The target is a FixJ family two-component response regulator.

Target sequence: MSATPYLVSVVDDDLSVRESLQDLLRAFCHRVETFASAEEFLASEAATLSDCLILDIGMPGMTGPELQREMASRRLHTPIVFITALKDETLRLQLIKRGAVDCLYKPLGAAGLQLALGSALKKRSQ

Starting nanobody, numbered sequentially along the chain: EVQLVESGGGLVQAGGSLRLSCVASGITISNRYMAWYRQPPGNERDWVATILGDDPDYADSVKGRFTVSRDNAKNTLYLQMNSLEPEDTATYYCWDFRTKIWGQGTLVTVSS

Backbone model:
Amino acid sequence: MSATPYLVSVVDDDLSVRESLQDLLRAFCHRVETFASAEEFLASEAATLSDCLILDIGMPGMTGPELQREMASRRLHTPIVFITALKDETLRLQLIKRGAVDCLYKPLGAAGLQLALGSALKKRSQ
Amino acid sequence: EVQLVESGGGLVQAGGSLRLSCVASGITISNRYMAWYRQPPGNERDWVATILGDDPDYADSVKGRFTVSRDNAKNTLYLQMNSLEPEDTATYYCWDFRTKIWGQGTLVTVSS
Repeated sequence: MSATPYLVSVVDDDLSVRESLQDLLRAFCHRVETFASAEEFLASEAATLSDCLILDIGMPGMTGPELQREMASRRLHTPIVFITALKDETLRLQLIKRGAVDCLYKPLGAAGLQLALGSALKKRSQ
Repeated sequence: EVQLVESGGGLVQAGGSLRLSCVASGITISNRYMAWYRQPPGNERDWVATILGDDPDYADSVKGRFTVSRDNAKNTLYLQMNSLEPEDTATYYCWDFRTKIWGQGTLVTVSS
């Protein structure tokens, strides 16, 4: 168990995804905030306080990549793990090349999520 | 009602060029994260390019040959395809990540 509690934020318009991720992340002993939209996240204290952002690619309003760009313009360099229902390995690799920590396919498994979070939180400490 | 309508496909010889259009209605495409995909005959749909605002990304197989752009006044996304090869033969689709809507597609056939 980490000596420092981490805040992991989840942005996804799908309630079942937010609930599932909240359950998984709490089982990993993390603090969790969930948001139904990128705009809600940006308006919250979590935008500056999150140690890792789990972020859906396709959403109504601001999409995941649009939020990533907006955060960069605000000099917020929170590690991002994208999630997507669209199985597209070449797009996934390009998102990682553009700076995402990882891109995971929905539905998420506990092992895959835990590995991506480990990478994100390690990158943040460096 | 959101619709995406692709056009500009056709038959072209290898080494040739085509420009595809994707006209959007029911949404405004400016500053939007959108994509072009293609489906070769008998194969899965493959990512070709994205554009975020005016910042594009390309699959390695098309980089340097294809250019994505948009005309905000015409609400239209473009794919300029140069130096076409037979393996570029596919039905080309545009995709909107906000609405998760596909267009009907436009067929590009590249003859050797």

All the structures and binding effects described here come from computation, not measurement.

With Leu52 to Met in CDR2, the binder is predicted to bind far less readily. Leu52 packs against the target's helical Pro65, Glu66 and Arg69, and its backbone hydrogen-bonds to Arg69. Methionine is also hydrophobic, though longer and more flexible, yet the variant has no reliable pose. The contacts do not explain so large a loss, and the starting design remains the reference.

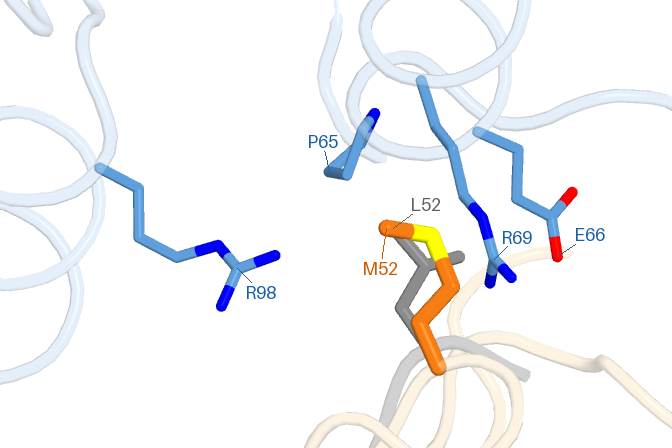
Leu52 to Met beside target Pro65, Glu66, Arg69 and Arg98, with the old side chain gray, the new one orange and target residues blue. Each close-up shows one of several predicted models, with close polar atoms joined by dashes; only those that persist from model to model count as bonds in the text.

The next step, Arg32 to His in CDR1, improves predicted affinity. Both side chains only graze the target's Glu66, so the local contacts offer no reason for the gain. His32 is carried forward in the new reference.

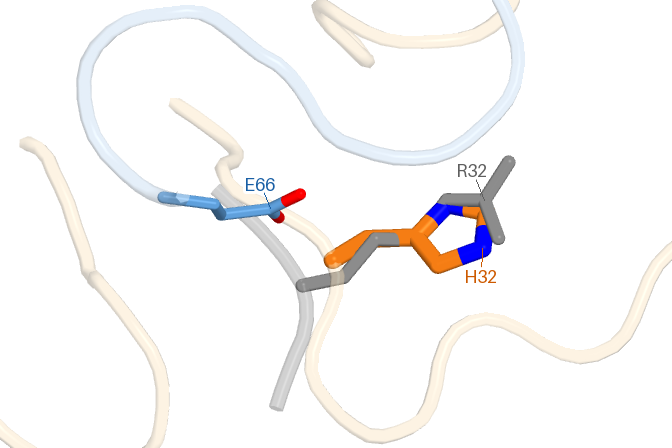
Arg32 to His near target Glu66.

Leu52 to Met is now modeled alongside His32, and it appears to impair binding severely. The leucine's contacts with target Pro65, Glu66 and Arg69 again give way to an uncertain pose, so His32 does not change the response to this substitution.

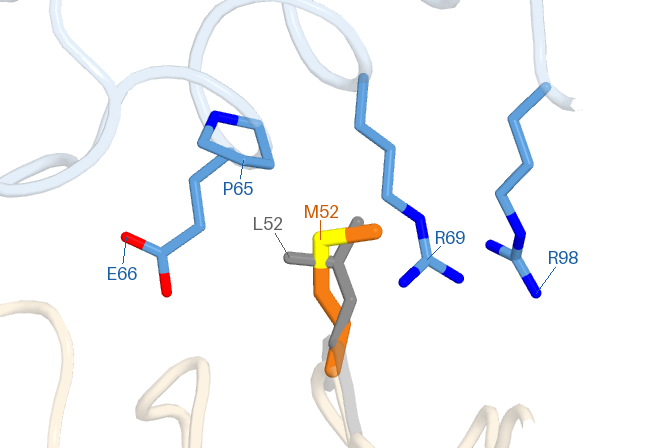
Leu52 to Met with target Pro65, Glu66, Arg69 and Arg98.

If the reference takes Tyr33 to Gln and Gly53 to Leu, it is expected to bind much less strongly. The binder's Tyr33 lies against target Thr63, Pro65 and Glu66, with a backbone hydrogen bond to Glu66, while Gly53 just brushes Arg69. No dependable pose emerges. Losing the broad aromatic face is a plausible cause, but the added bulk at 53 could also contribute.

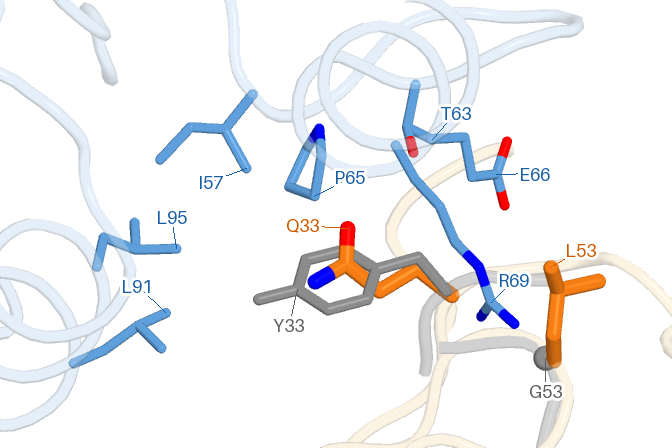
Tyr33 to Gln and Gly53 to Leu, laid onto the earlier pose, near target Thr63, Pro65, Glu66 and Arg69.

For Phe97 to Ile with Arg98 to Asn, both in CDR3, predicted binding is far lower. Phe97 packs on target Ile57, Gly58 and Leu91 and makes a backbone-to-backbone hydrogen bond with Met59. The binder's Arg98 rests on Gly61 and Thr63, hydrogen-bonds to the Gly61 backbone and forms a salt bridge with Glu66. The variant cannot be placed with confidence, and the two substitutions cannot be judged separately.

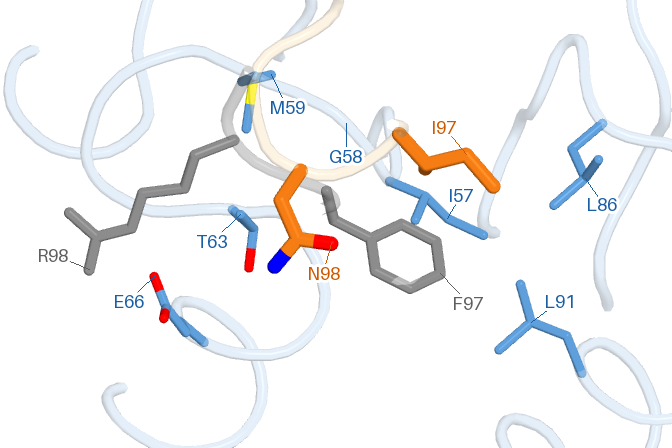
Phe97 to Ile and Arg98 to Asn among target Ile57, Gly58, Met59, Thr63, Glu66 and Leu91.

Given Asp54 to Glu and Arg98 to Lys, the binder is predicted to bind less readily. Lysine keeps the arginine's hydrogen bond, packing and salt bridge, and the binder's Tyr33 gains contact with target Ile57. Glu54 loses only the aspartate's glancing contact with target Arg69. So little changes that the decline has no clear structural explanation.

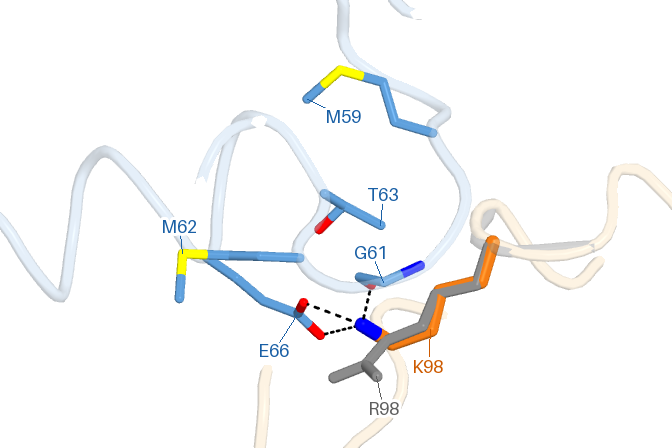
Arg98 to Lys beside target Met59, Gly61, Thr63 and Glu66.

Pairing Gly53 to Tyr with Asp55 to Gln weakens predicted affinity. In CDR2, the new tyrosine packs on target Arg69 and the glutamine hydrogen-bonds to it, but Asp55's salt bridge with the target's Arg98 is gone. The added contacts may not repay the loss of negative charge beside these arginines, although the tyrosine could carry its own cost.

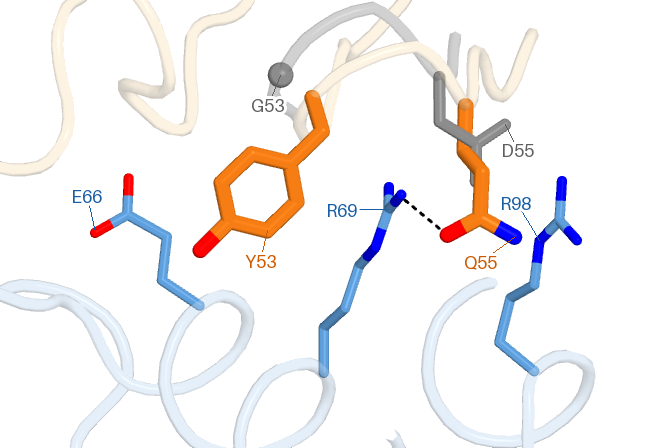
Gly53 to Tyr and Asp55 to Gln near target Glu66, Arg69 and Arg98.

Here the model has Leu52 to Phe with Lys100 to Asp, and binding appears badly impaired. In the reference, CDR3's Lys100 forms a salt bridge with target Asp13, packs on Gly58 and hydrogen-bonds to its backbone. An aspartate would put like charges together, while a rigid ring at 52 may fit poorly against target Pro65, Glu66 and Arg69. With no trustworthy pose, both ideas remain inferences.

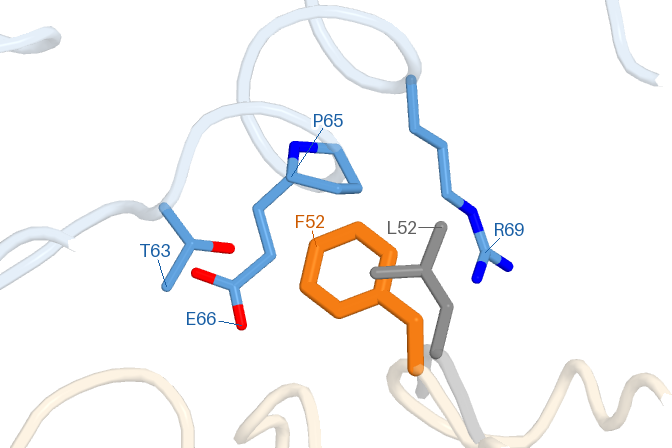
Leu52 to Phe, laid onto the earlier pose, beside target Thr63, Pro65, Glu66 and Arg69.

If we substitute His32 to Tyr and Arg98 to Asp, the binder should, by prediction, bind far less strongly. His32 hardly touches the target, whereas the binder's Arg98 pairs with Glu66. The variant finds no settled pose. Placing a carboxylate near that glutamate seems the likelier problem, though the tyrosine is not tested alone.

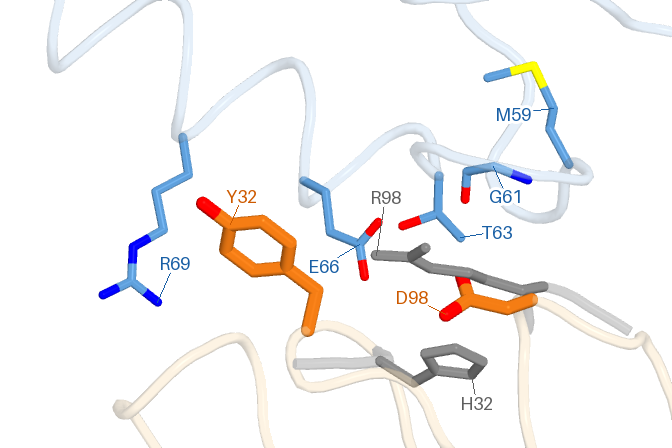
His32 to Tyr and Arg98 to Asp, laid onto the earlier pose, near target Gly61, Thr63, Glu66 and Arg69.

For Pro56 to Arg with Lys100 to Ser, computed binding is much lower. The binder's Pro56 makes a backbone hydrogen bond to target Arg98, which the new arginine merely skims. Ser100 holds no steady contact, giving up target Asp13 and Gly58, and Phe97 loses its backbone bond to Met59. Asp55 gains a salt bridge with target Arg69, apparently too little to offset loosening in both CDR2 and CDR3.

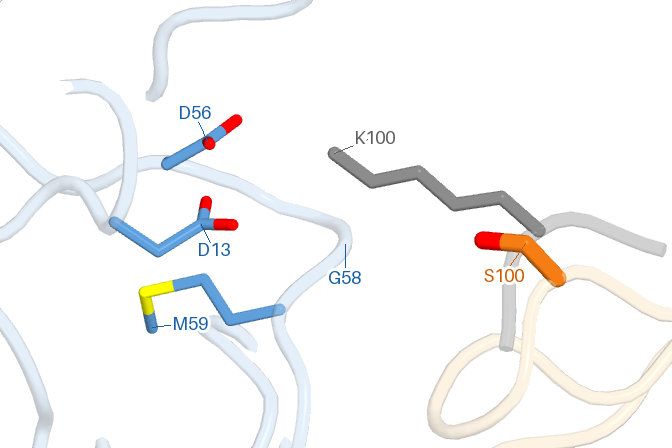
Lys100 to Ser near target Asp13, Asp56, Gly58 and Met59.

Carrying Asp57 to Glu and Phe97 to His, the binder is predicted to bind far less readily. Its Asp57 packs on and hydrogen-bonds to target Gln94 and forms a salt bridge with target Arg98. Glutamate keeps the charge but lengthens the reach, and histidine offers a smaller, polar ring to the target's hydrophobic Ile57 and Leu91. Either might account for the lack of a convincing pose.

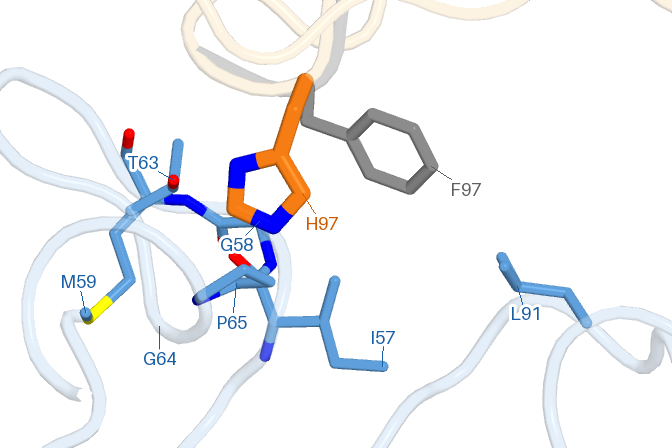
Phe97 to His, laid onto the earlier pose, among target Ile57, Gly58, Met59, Pro65 and Leu91.

Combining Tyr33 to Ser with Arg98 to Asn sharply weakens predicted affinity. Serine is too small to cover target Thr63, Pro65 and Glu66 as the tyrosine does, and asparagine cannot form the salt bridge to Glu66. The pose is unresolved, perhaps because neighboring contacts are removed together.

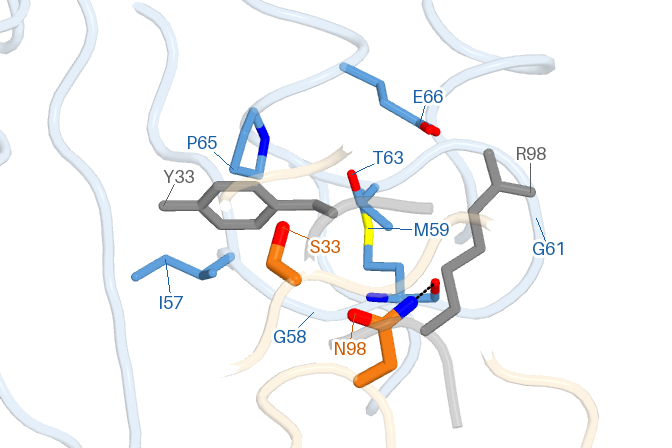
Tyr33 to Ser and Arg98 to Asn near target Gly61, Thr63, Pro65 and Glu66.

The next model has Tyr33 to Asp with Arg98 to Asn, and it appears to impair binding greatly. Besides giving up the ring's packing, this brings negative charge near target Glu66 while removing that glutamate's positive partner. Again there is no credible pose to inspect.

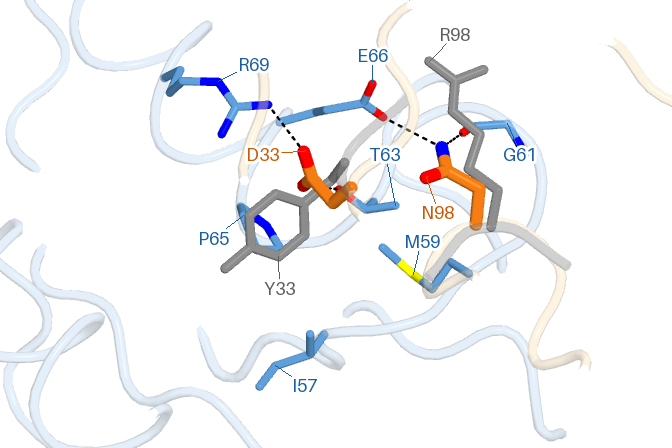
Tyr33 to Asp and Arg98 to Asn beside target Gly61, Thr63, Pro65, Glu66 and Arg69.

If the reference takes Leu52 to Met and Arg98 to Asn together, it is expected to bind more strongly. Met52 packs on target Pro65, Glu66 and Arg69, without the leucine's backbone hydrogen bond. Asn98 keeps only the hydrogen bond to the target's Gly61 backbone, and Tyr33 loses its backbone bond to Glu66. The binder's Asp55 switches its salt bridge from target Arg98 to Arg69, while framework Asp46 gains a hydrogen bond to target Thr90 but approaches the like-charged Asp88.

Met52 without Asn98 is strongly disfavored, as is Asn98 in each earlier pairing, so the benefit seems to depend on the combination, perhaps through a small shift in how the binder sits. Both enter the reference.

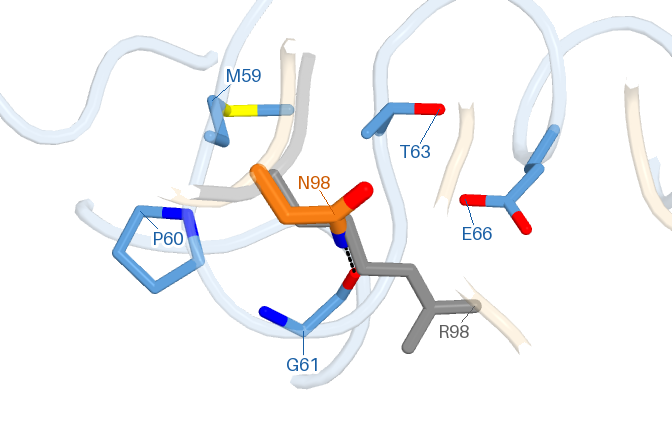
Arg98 to Asn beside target Met59, Pro60, Gly61, Thr63 and Glu66.

For Phe97 to Leu with Asn98 to Gly, predicted binding is far lower. Phe97 packs on target Ile57 and Gly58 and bonds to the Met59 backbone, while Asn98 holds Gly61. The variant has no well-defined pose. Leucine lacks the flat ring and glycine adds flexibility, either of which could unsettle CDR3 against this target loop.

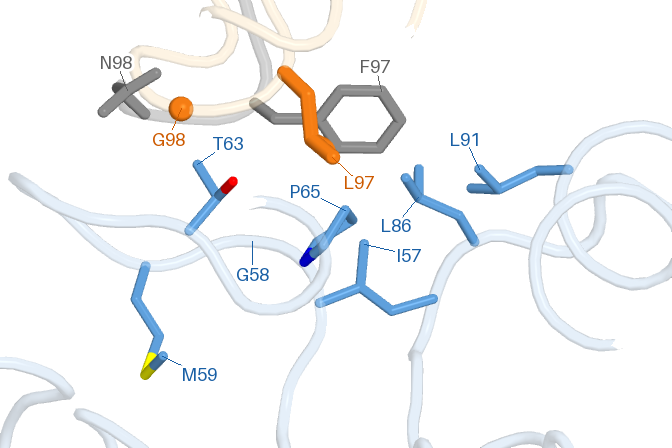
Phe97 to Leu and Asn98 to Gly among target Ile57, Gly58, Met59, Thr63 and Leu91.

With Tyr33 to Asn and Asp55 to Ser, the binder is predicted to bind much less readily. These substitutions remove the ring lying on target Thr63 and Pro65 and the charge paired with Arg69, and the placement becomes uncertain. Every replacement of Tyr33 accompanies a large loss, which suggests the ring matters, though none is made alone.

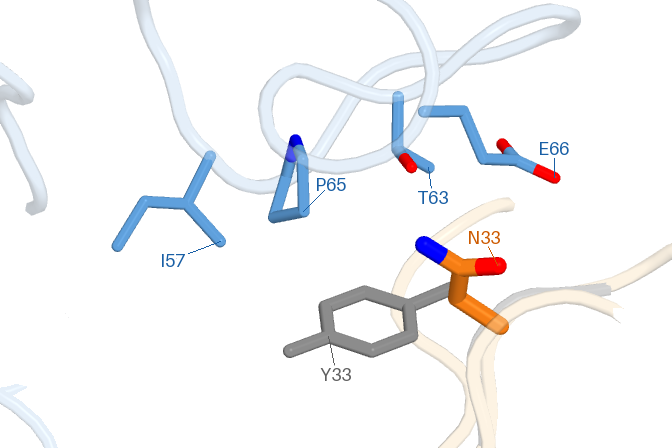
Tyr33 to Asn, laid onto the earlier pose, near target Ile57, Thr63, Pro65 and Glu66.

Making Tyr58 to Thr in CDR2 together with Trp95 to Tyr in CDR3 improves predicted affinity. Thr58 only grazes target Gln94, as the tyrosine does, and Tyr95 packs on target Leu86, as the tryptophan does. Both side chains shrink without losing their contacts, but that does not explain the gain or show which is responsible. Both are kept.

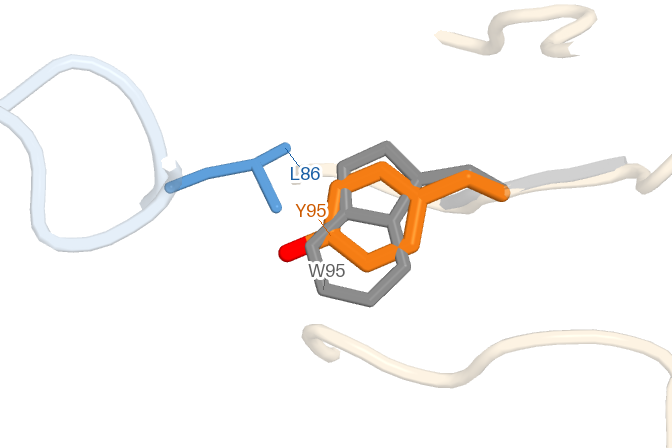
Trp95 to Tyr against target Leu86.

This reference is the best design overall. It differs from the start by His32, Met52, Thr58, Tyr95 and Asn98, and is predicted to bind far better, with a confidently modeled interface.

Final sequence: EVQLVESGGGLVQAGGSLRLSCVASGITISNHYMAWYRQPPGNERDWVATIMGDDPDTADSVKGRFTVSRDNAKNTLYLQMNSLEPEDTATYYCYDFNTKIWGQGTLVTVSS

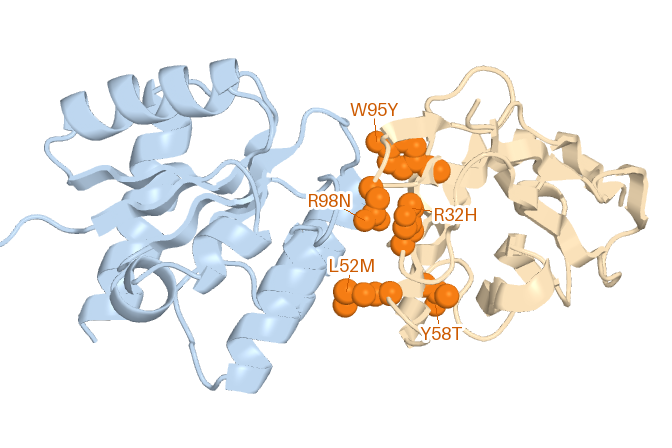
The final complex, with the target pale blue, the binder pale orange and side chains that differ from the start as orange spheres.

For this target, the predictions favor aromatic packing bordered by complementary charges. The binder's Phe97 covers target Ile57, Gly58 and Leu91 while bonding to the Met59 backbone, and Tyr33 covers Thr63 and Pro65. Tyr95 and framework Trp102 meet target Leu86. Framework Trp47 lies on target Thr90, Leu91 and Gln94, and Tyr37 hydrogen-bonds to Asp88, though these framework positions are never varied.

Around that core, the models favor acidic binder residues facing the target's basic helical surface: Asp55 with Arg69, Asp57 with Arg98, and Asp60 with Lys97. The binder's Lys100 supplies the positive charge for target Asp13. Position 52 suits an aliphatic side chain and position 98 a hydrogen-bond donor for the target's Gly61 backbone, but they are best chosen together, with Met and Asn preferred to Leu and Arg.

The predictions argue against giving up the rings of Tyr33 or Phe97, removing the charge at 55 or 100, and placing acidic side chains near target Glu66 or Asp13. That evidence comes from paired substitutions, so it is firmer for the combinations than for any single residue.